The target is a putative pterin-4-alpha-carbinolamine dehydratase. The site lies near its N-terminus, on a helix and the loops to either side, and the binder is a 94-residue miniprotein. All structures and outcomes here are computational predictions, and no binding has been measured.

Target sequence: MSHKLTGSARETALAGLPGWTDVPGRNAMTKSFKFADFNAAFGFMTRVALAAEKANHHPEWFNVYNRVEVILSTHDSGGVTDKDIALAQFMESVSGG

Starting binder sequence: SPREEFRRYEEHKRRVVREFARRLGLPEENVRMHMGGEDEADIVIRVPPERMDRAFERAKEVAQEFLEKRGAEKYDKKIYIEGDKIVIEVERKQ

Co-folded model of the target and the binder:
């Protein structure tokens, strides 16, 4: 069972994820990714989709052309958990190509 | 607008960070804050070991002052030392 991250565990996890910020009004974290073109953005989303399905943990996201806006949270736990951190880390690993 | 909401939210966090830093005599970069909606906040302060005892007492004072402005009875607060950090966890009561 994933537990909501608090205190120094939250701080340490987010310190390792530059560019991710709190979502106003929600216990969630967000980042906007920008790519060279639609194909790069869609390729990013496709790679993330495979990882998300394998983990059974999926992002809330929105794509327009070369931009992907992502929100991560664990609904059943009421906020950001290790599952969100792991998926964010994966997104970072594939966003650079 | 969402952009204005993000700006106000981030300005609030900066004000809190700045006040803790000022009151503890520490650089702002030693203070980090994350929020979970309206109901939760975590503040983590890195402190040199020789200053920890005084910083901890001052951090308790500052945290209490912020909560009193919001209605302290509405929140659970935990404040503790973890290694070289002071950790403050605030959560609105259900």
């Amino acid at each position: 069972m994933s537990h909501k991250l608090t205190g120094s565990a939250r701080e340490t996890a987010l310190a390792g994820l530059p560019g991710w910020t709190d979502v106003p009004g929600r216990n969630a974290m967000t980042k906007s990714f920008k790519f060279a073109d639609f194909n790069a953005a869609f390729g990013f989303m496709t790679r993330v989709a495979l990882a998300a399905e394998k983990a059974n943990h999926h992002p809330e996201w929105f794509n327009v052309y070369n931009r992907v806006e992502v929100i991560l949270s664990t609904h059943d736990s009421g906020g950001v958990t290790d599952k969100d951190i792991a998926l964010a880390q994966f997104m970072e690993s594939v966003s650079g190509g | 607008s969402p952009r204005e909401e993000f700006r106000r939210y981030e300005e609030h966090k900066r004000r809190v960070v700045r006040e803790f830093a000022r009151r503890l005599g520490l650089p702002e970069e030693n203070v980090r804050m994350h929020m979970g909606g309206e109901d939760e906040a975590d503040i983590v302060i890195r402190v040199p070991p020789e200053r920890m005892d005084r910083a901890f007492e001052r951090a308790k004072e500052v945290a209490q002052e912020f909560l009193e402005k919001r209605g302290a009875e509405k929140y659970d607060k935990k404040i503790y030392i973890e290694g070289d950090k002071i950790v403050i966890e605030v959560e609105r009561k259900q």

In the starting design, the first baseline, the binder's first helix lies against target Asp22 to Pro24, while its sheet covers the stretch from target Lys4 to Leu14.

Design 1 mutates binder phenylalanine 6 to arginine and scores level with the baseline. Both side chains reach target Pro24 from the first helix, and arginine adds a hydrogen bond to the backbone of target Asp22. Packing lost elsewhere, against target Val23 and Arg10, may offset that bond. Phe6 stays.

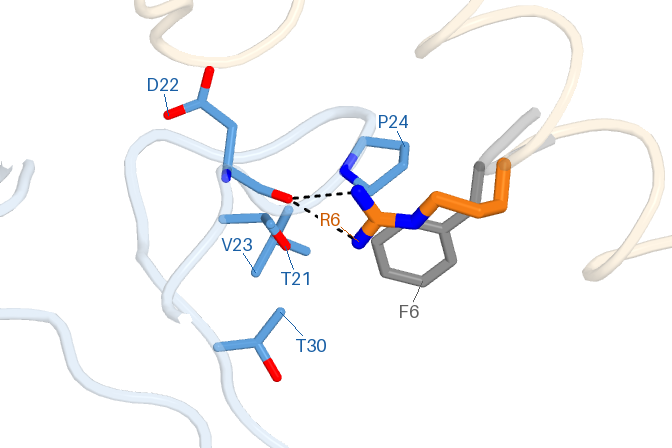
Phenylalanine 6 to arginine, with the old side chain gray, the new one orange, and target residues, including Asp22 and Pro24, blue. Throughout, dashed lines are the polar contacts of just the one model drawn; the text follows the consensus of the predictions, so the two can differ.

Design 2 combines glutamate 5 to arginine, arginine 46 to histidine and valine 87 to isoleucine, and is strongly disfavored by the calculation. In the baseline, Glu5 rests on target Pro24, Val87 covers target Gly7, and Arg46 grazes target Glu11. The variant cannot be placed reliably on the target, so the responsible mutation is unknown.

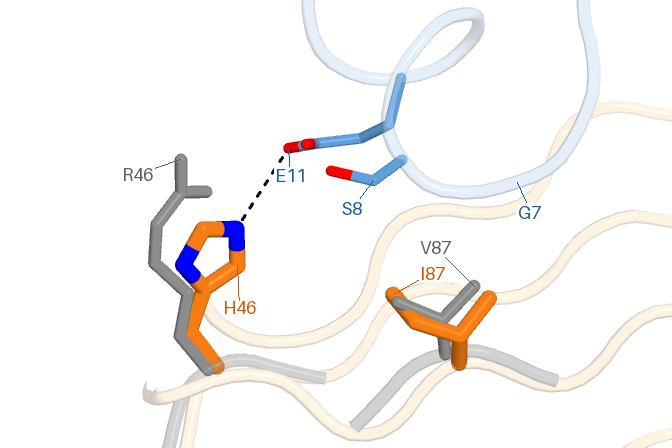
Valine 87 to isoleucine and arginine 46 to histidine, near target Gly7, Ser8 and Glu11.

Design 3, glycine 36 to tryptophan, scores above the baseline. Glycine, in the first strand, only brushes target Arg26 and Asn27, whereas tryptophan lies against target Arg10, Leu14, Asp22, Asn27, Ala28 and Val80. The large ring probably helps by covering surface that glycine leaves open, and binder Tyr9 and His34 also gain hydrogen bonds to target Asp22 and Glu11, respectively. This design becomes the baseline.

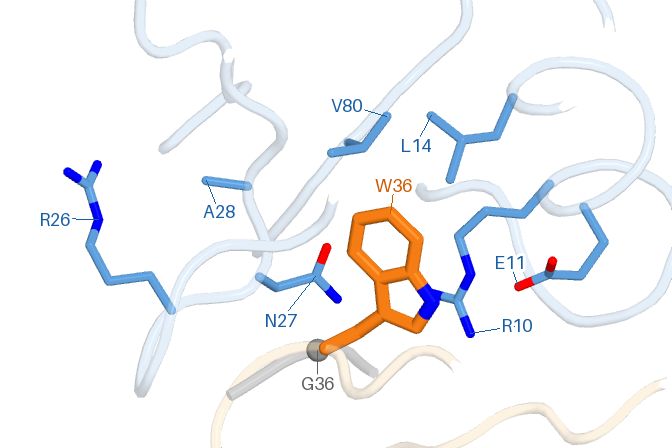
Glycine 36 to tryptophan, with target Arg10, Leu14, Asn27 and Val80.

Design 4 changes tyrosine 9 to phenylalanine, glutamate 40 to isoleucine and glutamate 89 to tyrosine, and predicted binding is much weaker. No dependable complex emerges. The mutations remove the hydroxyl of Tyr9, a residue that hydrogen-bonds to target Asp22, erase the charge pairing with target Lys4 and Arg10, and add bulk over target Gly7. Any of these could contribute.

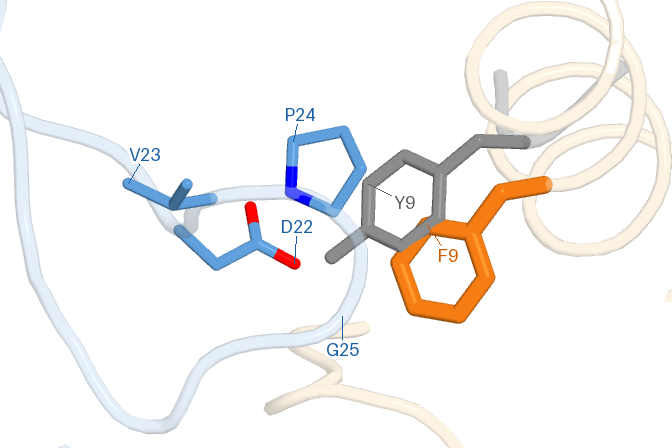
Tyrosine 9 to phenylalanine, overlaid on the baseline pose beside target Asp22 and Pro24.

With glutamate 40 to alanine, aspartate 42 to glutamate and glutamate 82 to alanine, design 5 is far inferior by the score. In the baseline sheet, Glu40 forms salt bridges with target Lys4 and Arg10, Asp42 pairs with that same arginine, and Glu82 hydrogen-bonds to target Ser8. Disruption of this polar network is a plausible cause, although the variant's position is too uncertain to confirm it.

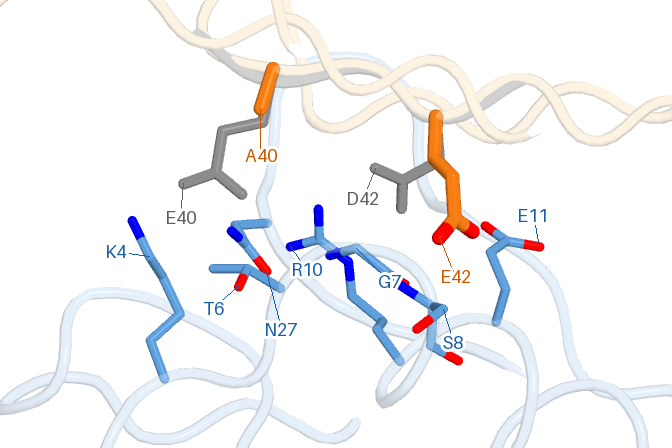
Glutamate 40 to alanine and aspartate 42 to glutamate, overlaid on the baseline pose near target Lys4, Arg10 and Glu11.

Design 6 carries phenylalanine 20 to methionine, tryptophan 36 to glycine and arginine 51 to glutamate, and scores below the baseline. The tryptophan's packing disappears, the binder shifts, and the hydrogen bonds from its Tyr9 and His34 are lost. Helical positions 20 and 51 make no persistent target contact in either form, but an effect through the fold cannot be excluded.

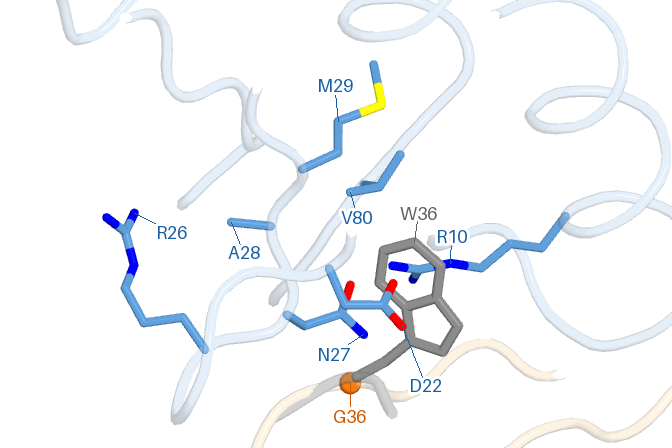
Tryptophan 36 to glycine, with target Arg10, Asp22, Asn27 and Val80.

The calculation heavily disfavors design 7, glutamate 38 to aspartate.

Hmm

Design 7 is described here by its single loop mutation, which keeps the charge and shortens the side chain. Glu38 has no lasting contact with the target, yet the variant has no reliable placement. The contacts do not explain this result.

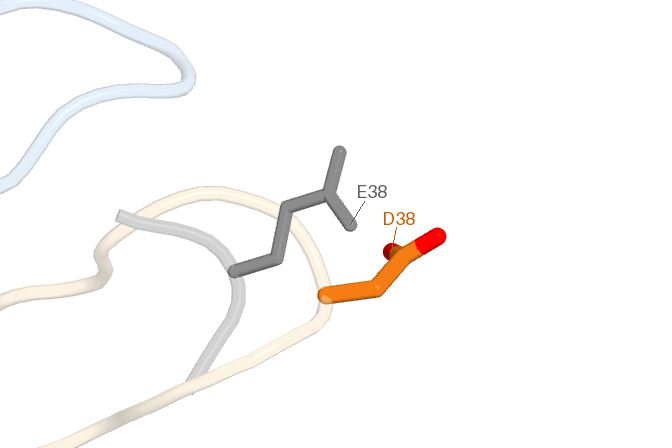
Glutamate 38 to aspartate, with no target residue near enough to be drawn.

Design 8 introduces tyrosine 9 to methionine, arginine 32 to histidine and tryptophan 36 to glycine, and is superior by the score. Met9 gives up the tyrosine's hydrogen bond but still lies against target Asp22 and Pro24. In the first strand, His32 settles against target Glu11, which arginine scarcely reached, and elsewhere binder Glu10 gains a hydrogen bond to target Thr21. The tryptophan's packing is lost, so it is dispensable in this combination. All three mutations enter the baseline.

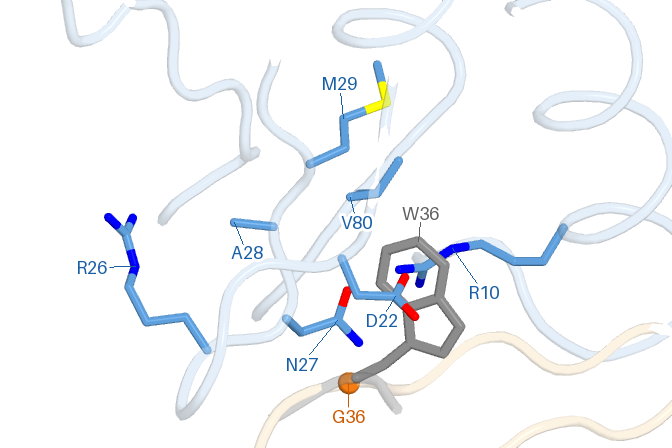
Tryptophan 36 to glycine, facing target Arg10, Arg26, Asn27 and Ala28.

For design 9, phenylalanine 6 to arginine, glutamate 10 to arginine and methionine 35 to valine, predicted binding is far weaker. Baseline Phe6 contacts target Thr21 and Pro24, Glu10 bonds to that threonine, and the Met35 backbone bonds to target Asp22. The variant gives no trustworthy contacts. Arg6 alone was neutral on an earlier baseline, which casts suspicion on the other mutations or their combination.

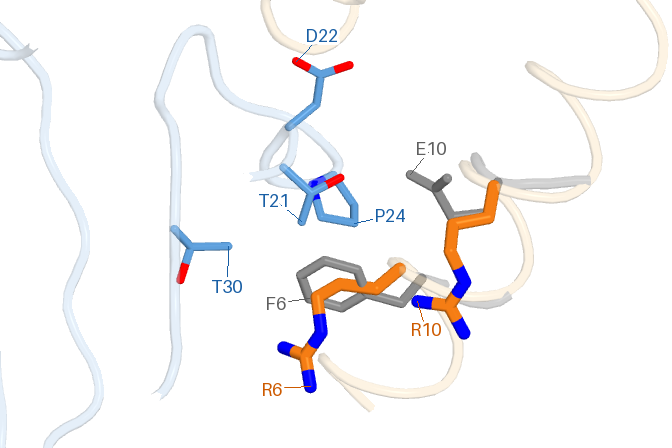
Phenylalanine 6 to arginine and glutamate 10 to arginine, overlaid on the baseline pose near target Thr21 and Pro24.

Design 10 changes glutamate 38 to aspartate, glutamate 40 to glutamine and phenylalanine 66 to methionine, and is favored by the calculation. In the second strand, Gln40 loses the salt bridge to target Lys4 but keeps its packing there and its hydrogen bond to target Asn27. It adds a bond to the target Leu5 backbone, plausibly because an amide can donate hydrogen bonds. Binder Met35, Glu82 and Glu89 also gain bonds, to target Arg10, Ser8 and Thr6, respectively. Met66 has no stable target contact, and Asp38, damaging in design 7, only skims target Gly25. No mutation can be credited alone, and all three are carried forward.

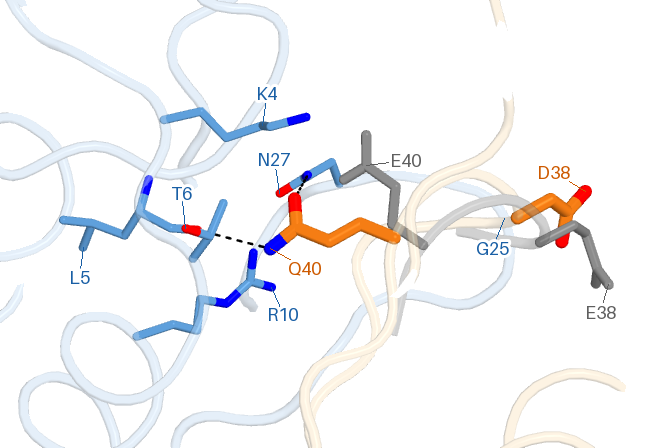
Glutamate 40 to glutamine and glutamate 38 to aspartate, with target Lys4, Leu5, Gly25 and Asn27.

Design 11, comprising valine 44 to tryptophan, lysine 85 to isoleucine and glutamate 91 to proline, scores far below the baseline. It removes the charges that pair Lys85 with target Glu11 and Glu91 with target Lys4. Tryptophan may also crowd Glu11 where valine fitted, and proline may distort the fourth strand. Without a credible complex, these possibilities cannot be separated.

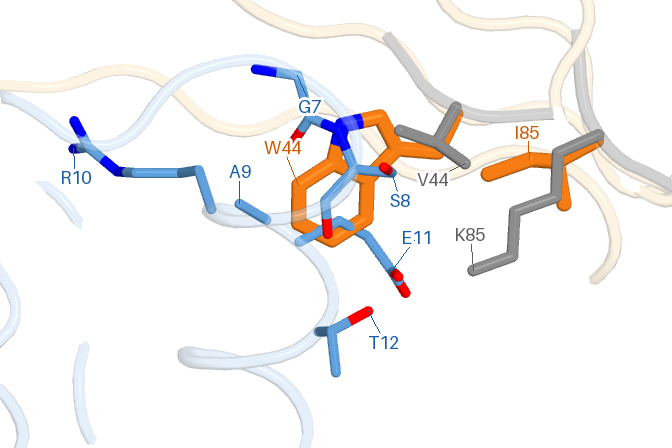
Valine 44 to tryptophan and lysine 85 to isoleucine, overlaid on the baseline pose near target Ser8 and Glu11.

Design 12 reverts methionine 9 to tyrosine and is inferior by the score. Methionine touches both target Asp22 and Pro24, while tyrosine retains only the proline. This isolates a preference for Met9 on this baseline, perhaps because a flexible chain follows the target loop more closely than a rigid ring.

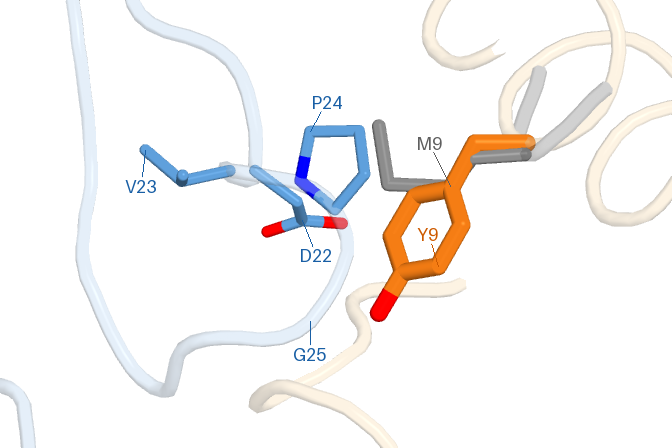
Methionine 9 to tyrosine, beside target Asp22 to Gly25.

Design 13 mutates histidine 32 to arginine, glycine 36 to leucine and lysine 93 to arginine, and the calculation strongly disfavors it. In the baseline, His32 lies against target Glu11, Gly36 hardly reaches the target, and Lys93 makes no consistent contact. The variant's placement is unresolved. Arg32 and a bulky residue at 36 were both accommodated earlier, so the contacts offer no clear explanation.

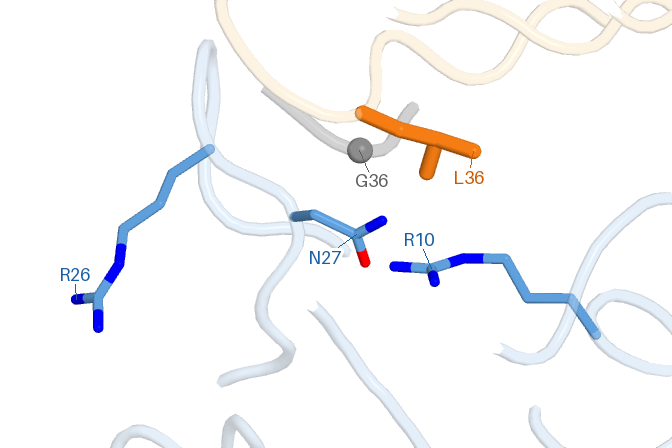
Glycine 36 to leucine, near target Arg10, Arg26 and Asn27.

In design 14, lysine 13 to isoleucine, aspartate 42 to serine and glutamate 82 to arginine together make predicted binding much weaker. Each alters a polar contact: the Lys13 salt bridge to target Asp22, the Asp42 hydrogen bond to the target Gly7 backbone, and the Glu82 bond to target Ser8. Disturbing them all at once may be why no well-defined complex results.

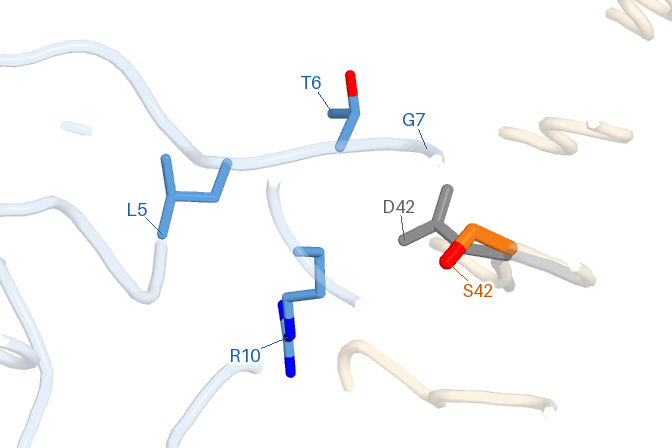
Aspartate 42 to serine, overlaid on the baseline pose near target Thr6, Gly7 and Arg10.

Design 15, phenylalanine 6 to methionine, leaves the score essentially unchanged. Methionine meets target Thr21 and Pro24 as the ring does, suggesting that aromatic character is unnecessary here. Binder Gln40 loses its packing against target Lys4, and the baseline is retained.

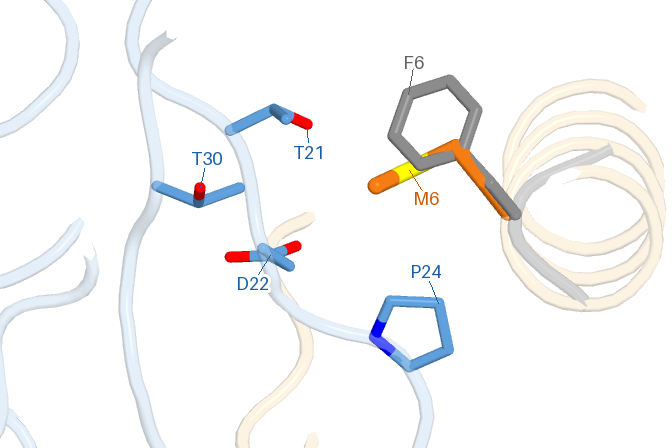
Phenylalanine 6 to methionine, beside target Thr21 and Pro24.

Design 16 combines methionine 9 to tyrosine, lysine 13 to arginine and histidine 34 to phenylalanine, and scores far below the baseline. Met9 and Lys13 both engage target Asp22, and His34 sits on target Glu11 and Leu14. Tyr9 is already unfavorable alone, and the steeper drop suggests a further cost from the other mutations, though the new contacts cannot be determined.

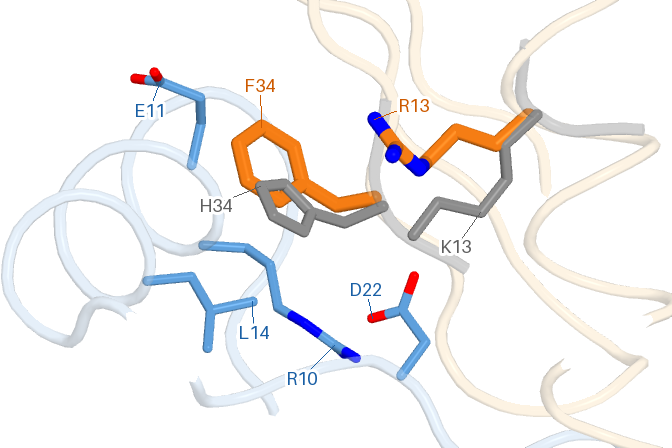
Histidine 34 to phenylalanine and lysine 13 to arginine, overlaid on the baseline pose near target Glu11, Leu14 and Asp22.

Design 10 is the best overall, scoring far above the start with a confidently predicted interface. It differs from the start by Met9, His32, Asp38, Gln40 and Met66.

Final binder sequence: SPREEFRRMEEHKRRVVREFARRLGLPEENVHMHMGGDDQADIVIRVPPERMDRAFERAKEVAQEMLEKRGAEKYDKKIYIEGDKIVIEVERKQ

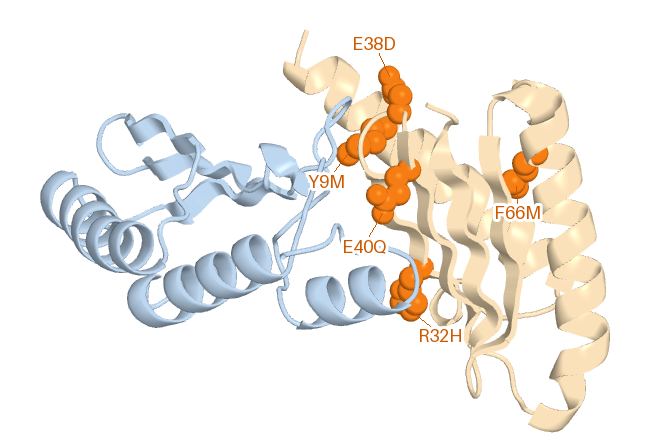
The final complex, with the target pale blue, the binder pale orange, and side chains that differ from the start as orange spheres.

The predictions favor a binder that holds the target's Thr21 to Pro24 loop with a helix, using flexible Met9 for packing and positive Lys13 opposite target Asp22. Position 6 accepts phenylalanine, methionine or arginine. Backbone hydrogen bonds from binder Met35 and Gly37 reach target Arg10, Asp22 and Arg26. Tryptophan at 36 helps in one setting, although the best design has glycine.

On the sheet, the favored arrangement surrounds target Glu11 with His32, His34, compact Val44 and positive Lys85. It offers hydrogen-bonding Gln40, Asp42, Glu82 and Glu89 to target Leu5 through Ser8, sets Val87 over target Gly7, and pairs acidic Glu91 with target Lys4. The predictions disfavor restoring Tyr9 and replacing several polar contacts at once, particularly with nonpolar or oppositely charged residues. Most of these preferences rest on grouped mutations, and position 38 shows that the same mutation can fare very differently in another sequence context.